# Mutating an antibody Fv against transglutaminase-activating metalloprotease inhibitor

The target is the transglutaminase-activating metalloprotease inhibitor of Streptomyces mobaraensis.

Target sequence: SLYAPSALVLTVGQGDKAASAGVQRAVTLNCMPKPSGTHPDARGACDQLRAASGNFAEITKIKSGTACTKEWNPFVVTAEGVWEGQRVKYEHTFANPCEMKAGKGTVFEF

Starting Fv, with heavy (HC) and light (LC) chains each numbered sequentially: VH: QVQLQQSGPRLVRPSQTLSLTCAISGDSISKGIVFWSWIRQSPSRGLEWLGRTLYLGNVLNDYAVSVKSRITVNPDTSRNQFTLQLNSVTPEDTALYYCARLILAELIFDIWGQGTLVTVSS VL: QSALTQPASVSGSPGQSITISCTGTSSDDGGLSLVSWYQQHPDKAPKVLLYEVSKRASGVSSRFSGSKSGNTASLTISGLQAEDQADYHCSSFDGDNYWVFGGGTKLTVL

Modelled complex:
Amino acid sequence: SLYAPSALVLTVGQGDKAASAGVQRAVTLNCMPKPSGTHPDARGACDQLRAASGNFAEITKIKSGTACTKEWNPFVVTAEGVWEGQRVKYEHTFANPCEMKAGKGTVFEF
Amino acid sequence: QVQLQQSGPRLVRPSQTLSLTCAISGDSISKGIVFWSWIRQSPSRGLEWLGRTLYLGNVLNDYAVSVKSRITVNPDTSRNQFTLQLNSVTPEDTALYYCARLILAELIFDIWGQGTLVTVSS
Amino acid sequence: QSALTQPASVSGSPGQSITISCTGTSSDDGGLSLVSWYQQHPDKAPKVLLYEVSKRASGVSSRFSGSKSGNTASLTISGLQAEDQADYHCSSFDGDNYWVFGGGTKLTVL
Repeated sequence: SLYAPSALVLTVGQGDKAASAGVQRAVTLNCMPKPSGTHPDARGACDQLRAASGNFAEITKIKSGTACTKEWNPFVVTAEGVWEGQRVKYEHTFANPCEMKAGKGTVFEF
Repeated sequence: QVQLQQSGPRLVRPSQTLSLTCAISGDSISKGIVFWSWIRQSPSRGLEWLGRTLYLGNVLNDYAVSVKSRITVNPDTSRNQFTLQLNSVTPEDTALYYCARLILAELIFDIWGQGTLVTVSS
Repeated sequence: QSALTQPASVSGSPGQSITISCTGTSSDDGGLSLVSWYQQHPDKAPKVLLYEVSKRASGVSSRFSGSKSGNTASLTISGLQAEDQADYHCSSFDGDNYWVFGGGTKLTVL
């Protein structure tokens, strides 16, 4: 059977922009017809994306009231590929590891 | 000009390992989000995607379910090449093998090697 | 074997238009939304023509066009020329094998 594909390359790197940051970790994630790829929790990541209707900004959004320092030690996450047949190119910068821990969700936990 | 040049033996005995190499010129195997892939072609099954490798700080490999138990694709960043190993071959693995570059943004195989006809016979 | 079905052969005369179909087996999904088409001349590697149903790869003539209706994608070649004589393969995602190719269509130009 054929499905609208949901297939992504996800990265985490230290730096404020993907273009200049070195990639520390990367995974592949496929969500159709079933979760697969090199992501360590592909099912959990796919479930989170599906619940957010593929909106990565909802994944990386940290909760109001999260207590993090204002230290600038940025980490950038990226997603590139397709989600349910639509091209994805997403980049988000967390100001520091505290914010990243609060906003990486399952999708960027690898 | 990006070019893919294939090499490897053309005759393999059943139960042995098929090994092919794809050398890259005009591009870097460690540059960006680019998948380096193996695809084979036979009269009975047509074009058949086998697997891919992506080097992004670490090695990311994905394989077709039909060959997953027997296939390994390895990048070699120092030689700017990647390899295919297919274990325990049978005559059903006789095919014309291609390496190809996958451009993720368009989901297309835009550059292909010249092809290597590999015969598996007893 | 292939999840994508193509006619084994089609033929046309120079100057005519021909259409090659590529039909998936799934109903009610968008499995062909990222269909691509490849041209393969004898003893040559495939060359990409179209992607995402109708987008032309760099350098591809506007005589090649693509469309999709339900579970069937179509490649249309207008102003048929002798050099169009080749095999044509469609391709899309299949979650079990990531990429699937149709069985191919041999185009003969009379």

All structures and outcomes here are computed, so each verdict reflects the scoring of a predicted interface and not an experiment.

1. The first round combines LC G30T, G31I and L34V in CDR-L1, and it ties with the starting design in silico. LC I31 packs against target L2 and Y3, which the glycine only grazed, while LC T30 stays peripheral. The shorter LC V34 keeps target G85 but loses P5 and V82. Gains and losses may cancel, and the start remains the current lead.

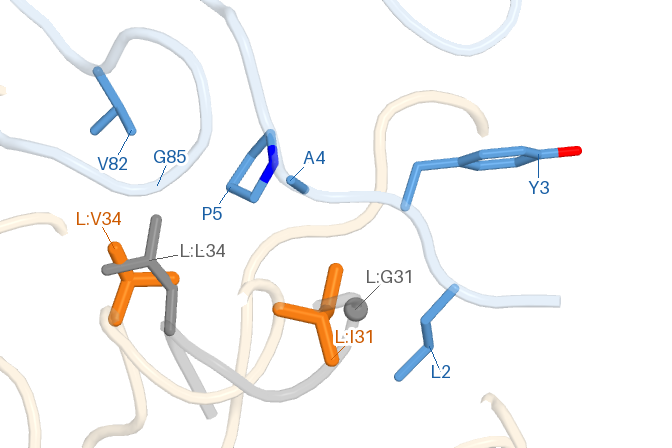
LC G31I and L34V are shown with old side chains in gray, new ones in orange, and target L2, Y3, A4, P5, V82 and G85 in blue. In every panel, a dashed line is a polar contact in that particular model; some don't hold up in repeat predictions, and the text doesn't count them.

2. LC G31M alone leaves predicted affinity about the same and is not kept. The methionine lies against target Y3 and A4, but neighboring LC L32 loses target L2, as it did in round 1. Hydrophobic bulk here seems to trade one N-terminal contact for another.

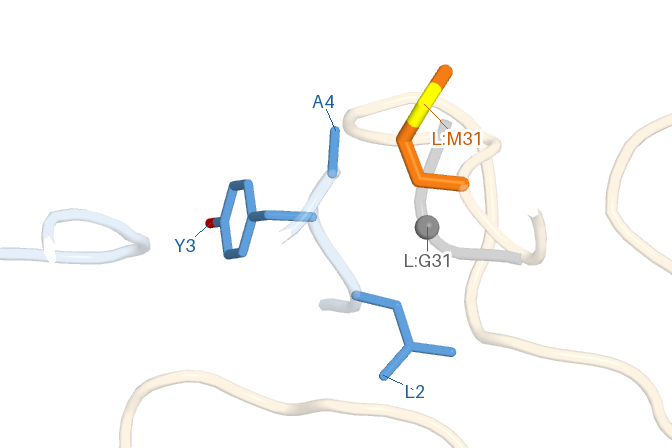
LC G31M is shown beside target L2, Y3 and A4.

3. With HC I29V in CDR-H1, the calculation shows no preference, so the current lead stands. Neither side chain makes lasting contact with the target. A salt bridge appears elsewhere, between HC E106 and target R87, while HC L104 loses target E80, with no net benefit.

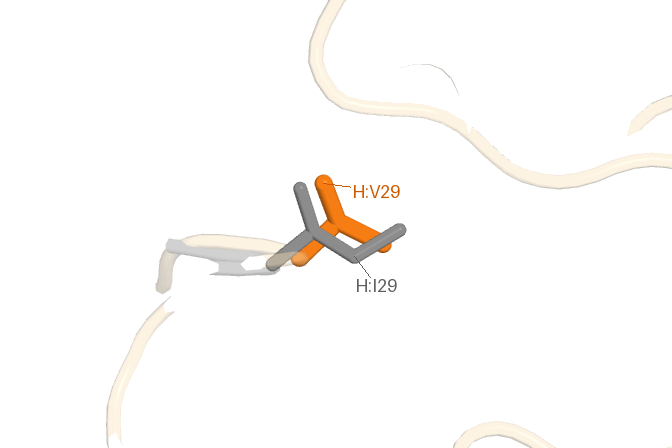
HC I29V is shown, with no target residue near enough to draw.

4. HC N61T, in CDR-H2, scores level with the current lead and is dropped. The asparagine only brushes target T38 and the threonine has no stable partner, so there is probably little at stake in this exchange.

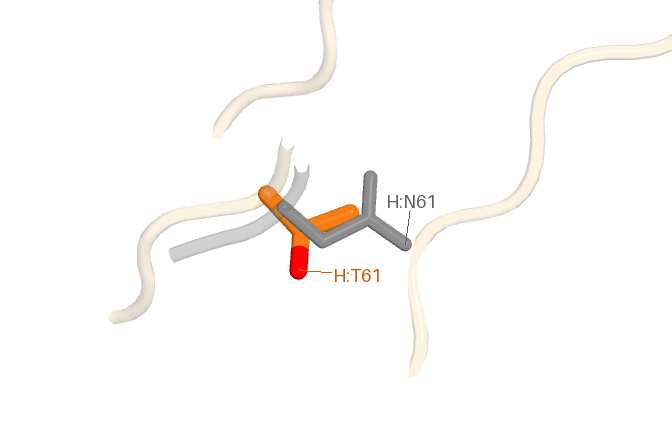
HC N61T is shown, with no target residue in range.

5. LC L34F outperforms the starting design in silico and becomes the current lead. The leucine rested on target P5, V82 and G85; the phenylalanine keeps P5 and G85, and LC F93 gains a main-chain hydrogen bond with target Y3. The ring reaches no new residue, but its broad, flat face plausibly fits better over a proline and the exposed backbone of a glycine.

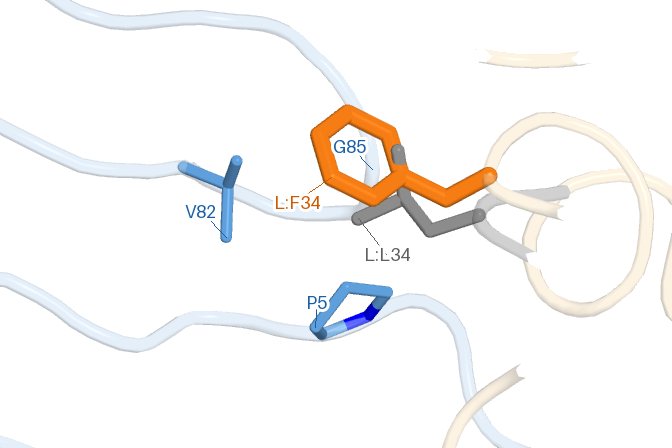
LC L34F is shown with target P5, V82 and G85.

6. HC L102F and A105S in CDR-H3, together with LC W99Q in CDR-L3, make no appreciable difference to the score and are set aside. HC 102 and LC 99 have no persistent target contact before or after. HC S105 keeps the alanine's backbone hydrogen bond to target R87, an interaction that needs no particular side-chain group.

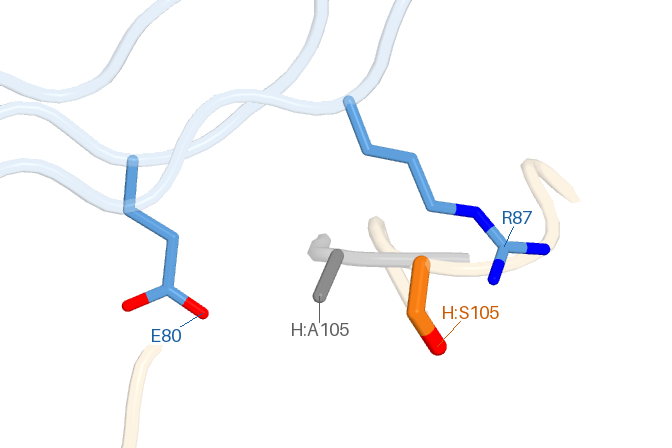
HC A105S is shown with target E80 and R87.

7. This round brings LC S26I, K55Y and D96N, one in each light-chain CDR, and predicted affinity is essentially unchanged. LC I26 gains packing against target S1 and L2, Y55 removes a positive charge near target R87, and N96 gives up a glancing contact with target P33. The first two look helpful, but LC L4 loses target L2, perhaps another exchange at the N-terminus. None is carried forward.

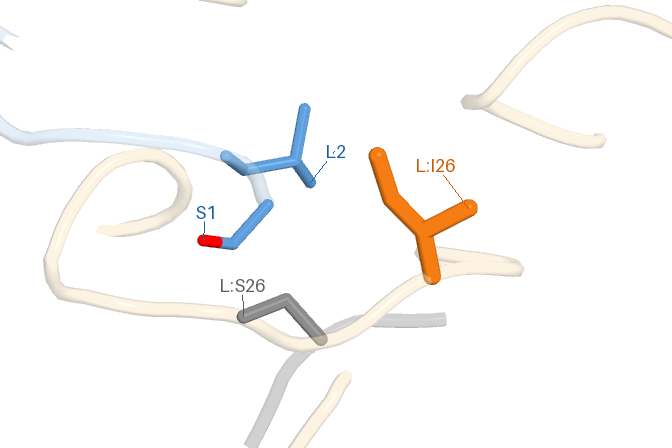
LC S26I is shown with target S1 and L2, the old binder superposed on the new pose.

8. HC A105R on its own is probably inferior by the score, and the current lead stays. The backbone hydrogen bond to target R87 survives, and the arginine adds packing against target E80 and K89, with a salt bridge to E80. It also brings its positive charge close to that lysine. Repulsion, or the cost of ordering a long side chain, could outweigh the salt bridge.

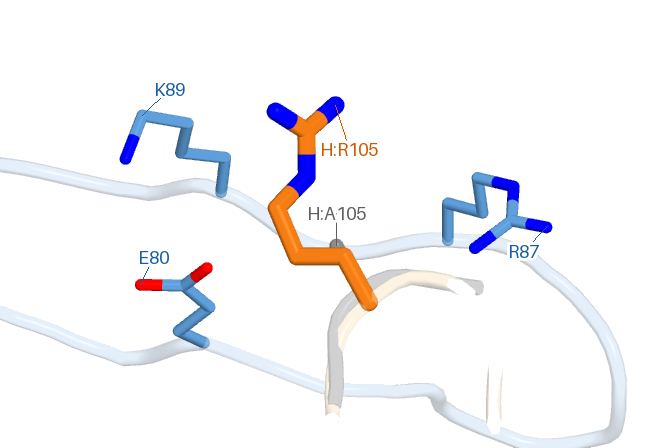
HC A105R is shown with target E80, R87 and K89.

9. The combination of HC G57R, HC A105G and LC G31D is disfavored by the calculation and discarded. HC R57 newly reaches target V23 and Q24, and LC D31 hydrogen-bonds to the backbone of target S1 and L2. However, HC G105 loses the bond to target R87 and the pose shifts, separating HC L60, HC L107 and LC L4 from target T38, V82 and L2, respectively. The new contacts may come at the expense of the overall fit, though no single mutation can be blamed.

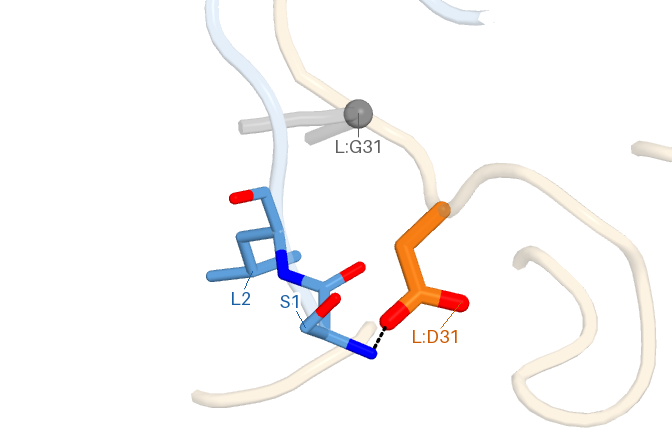
LC G31D is shown with target S1 and L2, the old binder overlaid on the new pose.

10. With HC L60N, HC A105R and LC D94A, predicted affinity is far higher, and all three enter the current lead. In CDR-H2, HC L60 packed against target A26, V27, T28 and T38. The asparagine retains V27 and T38 and hydrogen-bonds to T38 and the A26 backbone, which HC N58 now bonds as well. An amide suits a strand with available backbone groups and a nearby hydroxyl, neither of which leucine can satisfy. HC R105 shows only the existing backbone bond to target R87, and LC A94 loses a faint contact with target S1. HC L60N is thus the most appealing explanation, but its effect is not isolated.

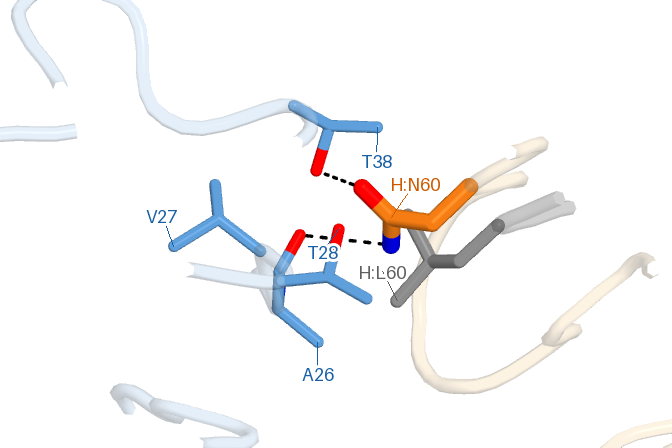
HC L60N is shown with target A26, V27, T28 and T38.

11. HC R105S performs on a par with the current lead in silico, so the arginine stays. Serine makes the same backbone hydrogen bond to target R87. Taken with round 8, this suggests that the arginine side chain contributes little, and that the gain in round 10 comes from HC L60N, LC D94A or both.

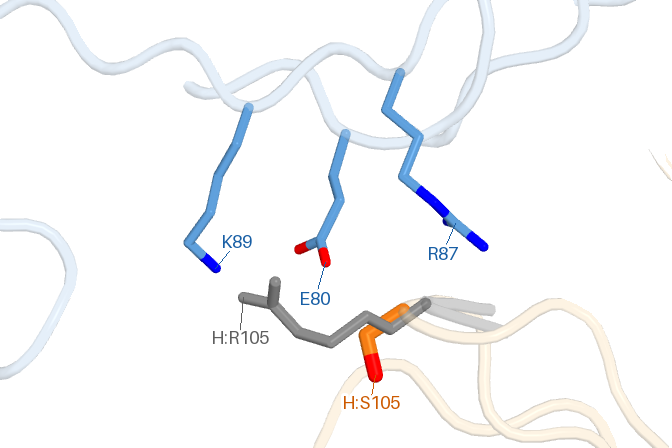
HC R105S is shown with target E80, R87 and K89.

12. LC D29L, in CDR-L1, underperforms by a wide margin in silico and is rejected. The aspartate only skims target S1, L2 and Y3, and the leucine holds no contact. Elsewhere, HC L104 loses target E80 and LC Y98 loses target S36, but other contacts form, so the interface changes do not explain so large a drop. The aspartate may help shape its own loop.

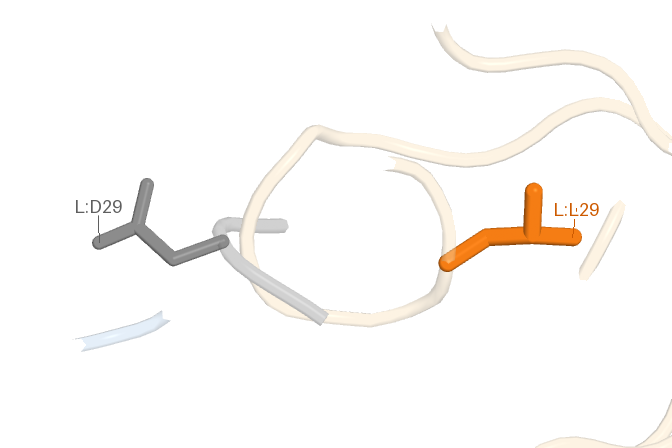
LC D29L is shown with the old binder superposed on the new pose and no target residue close enough to draw.

13. The reversion LC F34L gives lower predicted affinity, and the phenylalanine is retained. In this background the ring covers target P5, V82 and G85, whereas leucine reaches only P5 and V82. Together with round 5, that makes two backgrounds in which the calculation prefers the aromatic residue, presumably for its fit to this patch.

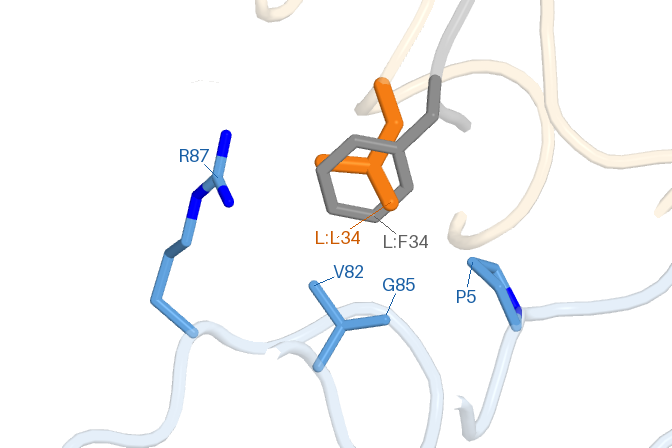
LC F34L is shown with target P5, V82, G85 and R87.

14. HC I108Y, in CDR-H3, is favored by the calculation and joins the current lead. Neither residue holds a contact with the target, so direct interactions do not account for the gain. LC K55 no longer sits close to target R87, and LC Y98 loses its hydrogen bond to target S36, but both changes also accompany the disfavored round 13. An indirect effect on loop support or HC–LC packing is possible.

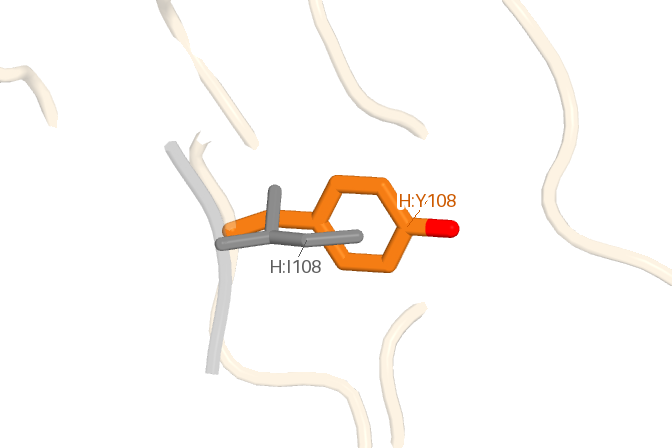
HC I108Y is shown, with no target residue close enough to include.

The best design is the one from round 14, which carries HC L60N, A105R and I108Y with LC L34F and D94A. It is far superior to the start by the score, and its interface is predicted with confidence.

Final sequence: VH: QVQLQQSGPRLVRPSQTLSLTCAISGDSISKGIVFWSWIRQSPSRGLEWLGRTLYLGNVNNDYAVSVKSRITVNPDTSRNQFTLQLNSVTPEDTALYYCARLILRELYFDIWGQGTLVTVSS VL: QSALTQPASVSGSPGQSITISCTGTSSDDGGLSFVSWYQQHPDKAPKVLLYEVSKRASGVSSRFSGSKSGNTASLTISGLQAEDQADYHCSSFAGDNYWVFGGGTKLTVL

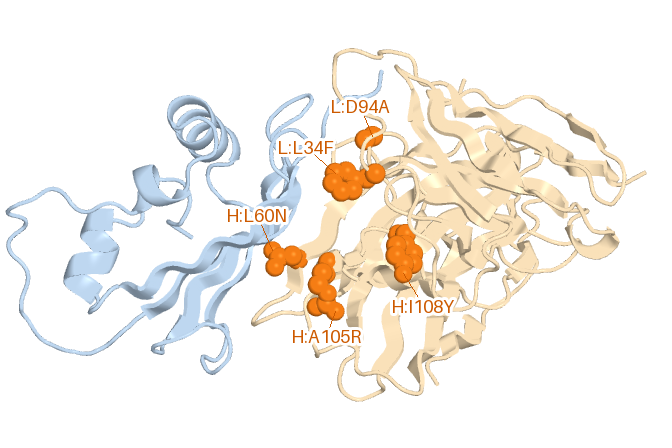
The whole final complex is shown with the target in pale blue, the binder in pale orange, and side chains that differ from the start as orange spheres.

Against this target, the predictions favor hydrophobic cover of two neighboring patches. HC I33, F35, L54 and L104 gather around target V9, while the aromatic LC F34 and F93 cover target P5 and V82. The first patch is inferred from contacts alone; in the second, single mutations support phenylalanine over leucine at LC 34.

Around those patches, the modelled interface is more polar. Asparagines at HC 58 and 60 bond to the backbone of target A26, HC D62 bonds to target T28, and target R87 meets both LC E52 and the backbone of HC 105, where alanine, serine and arginine all preserve the bond. Away from firm target contact, the predictions prefer tyrosine to isoleucine at HC 108 and strongly prefer aspartate to leucine at LC 29.

They give no reward for extra hydrophobic bulk at the target's N-terminus, probably disfavor an arginine placed beside target K89, and disfavor a combination that adds peripheral contacts while shifting the pose. They also argue against treating a residue as free to mutate just because it makes little contact.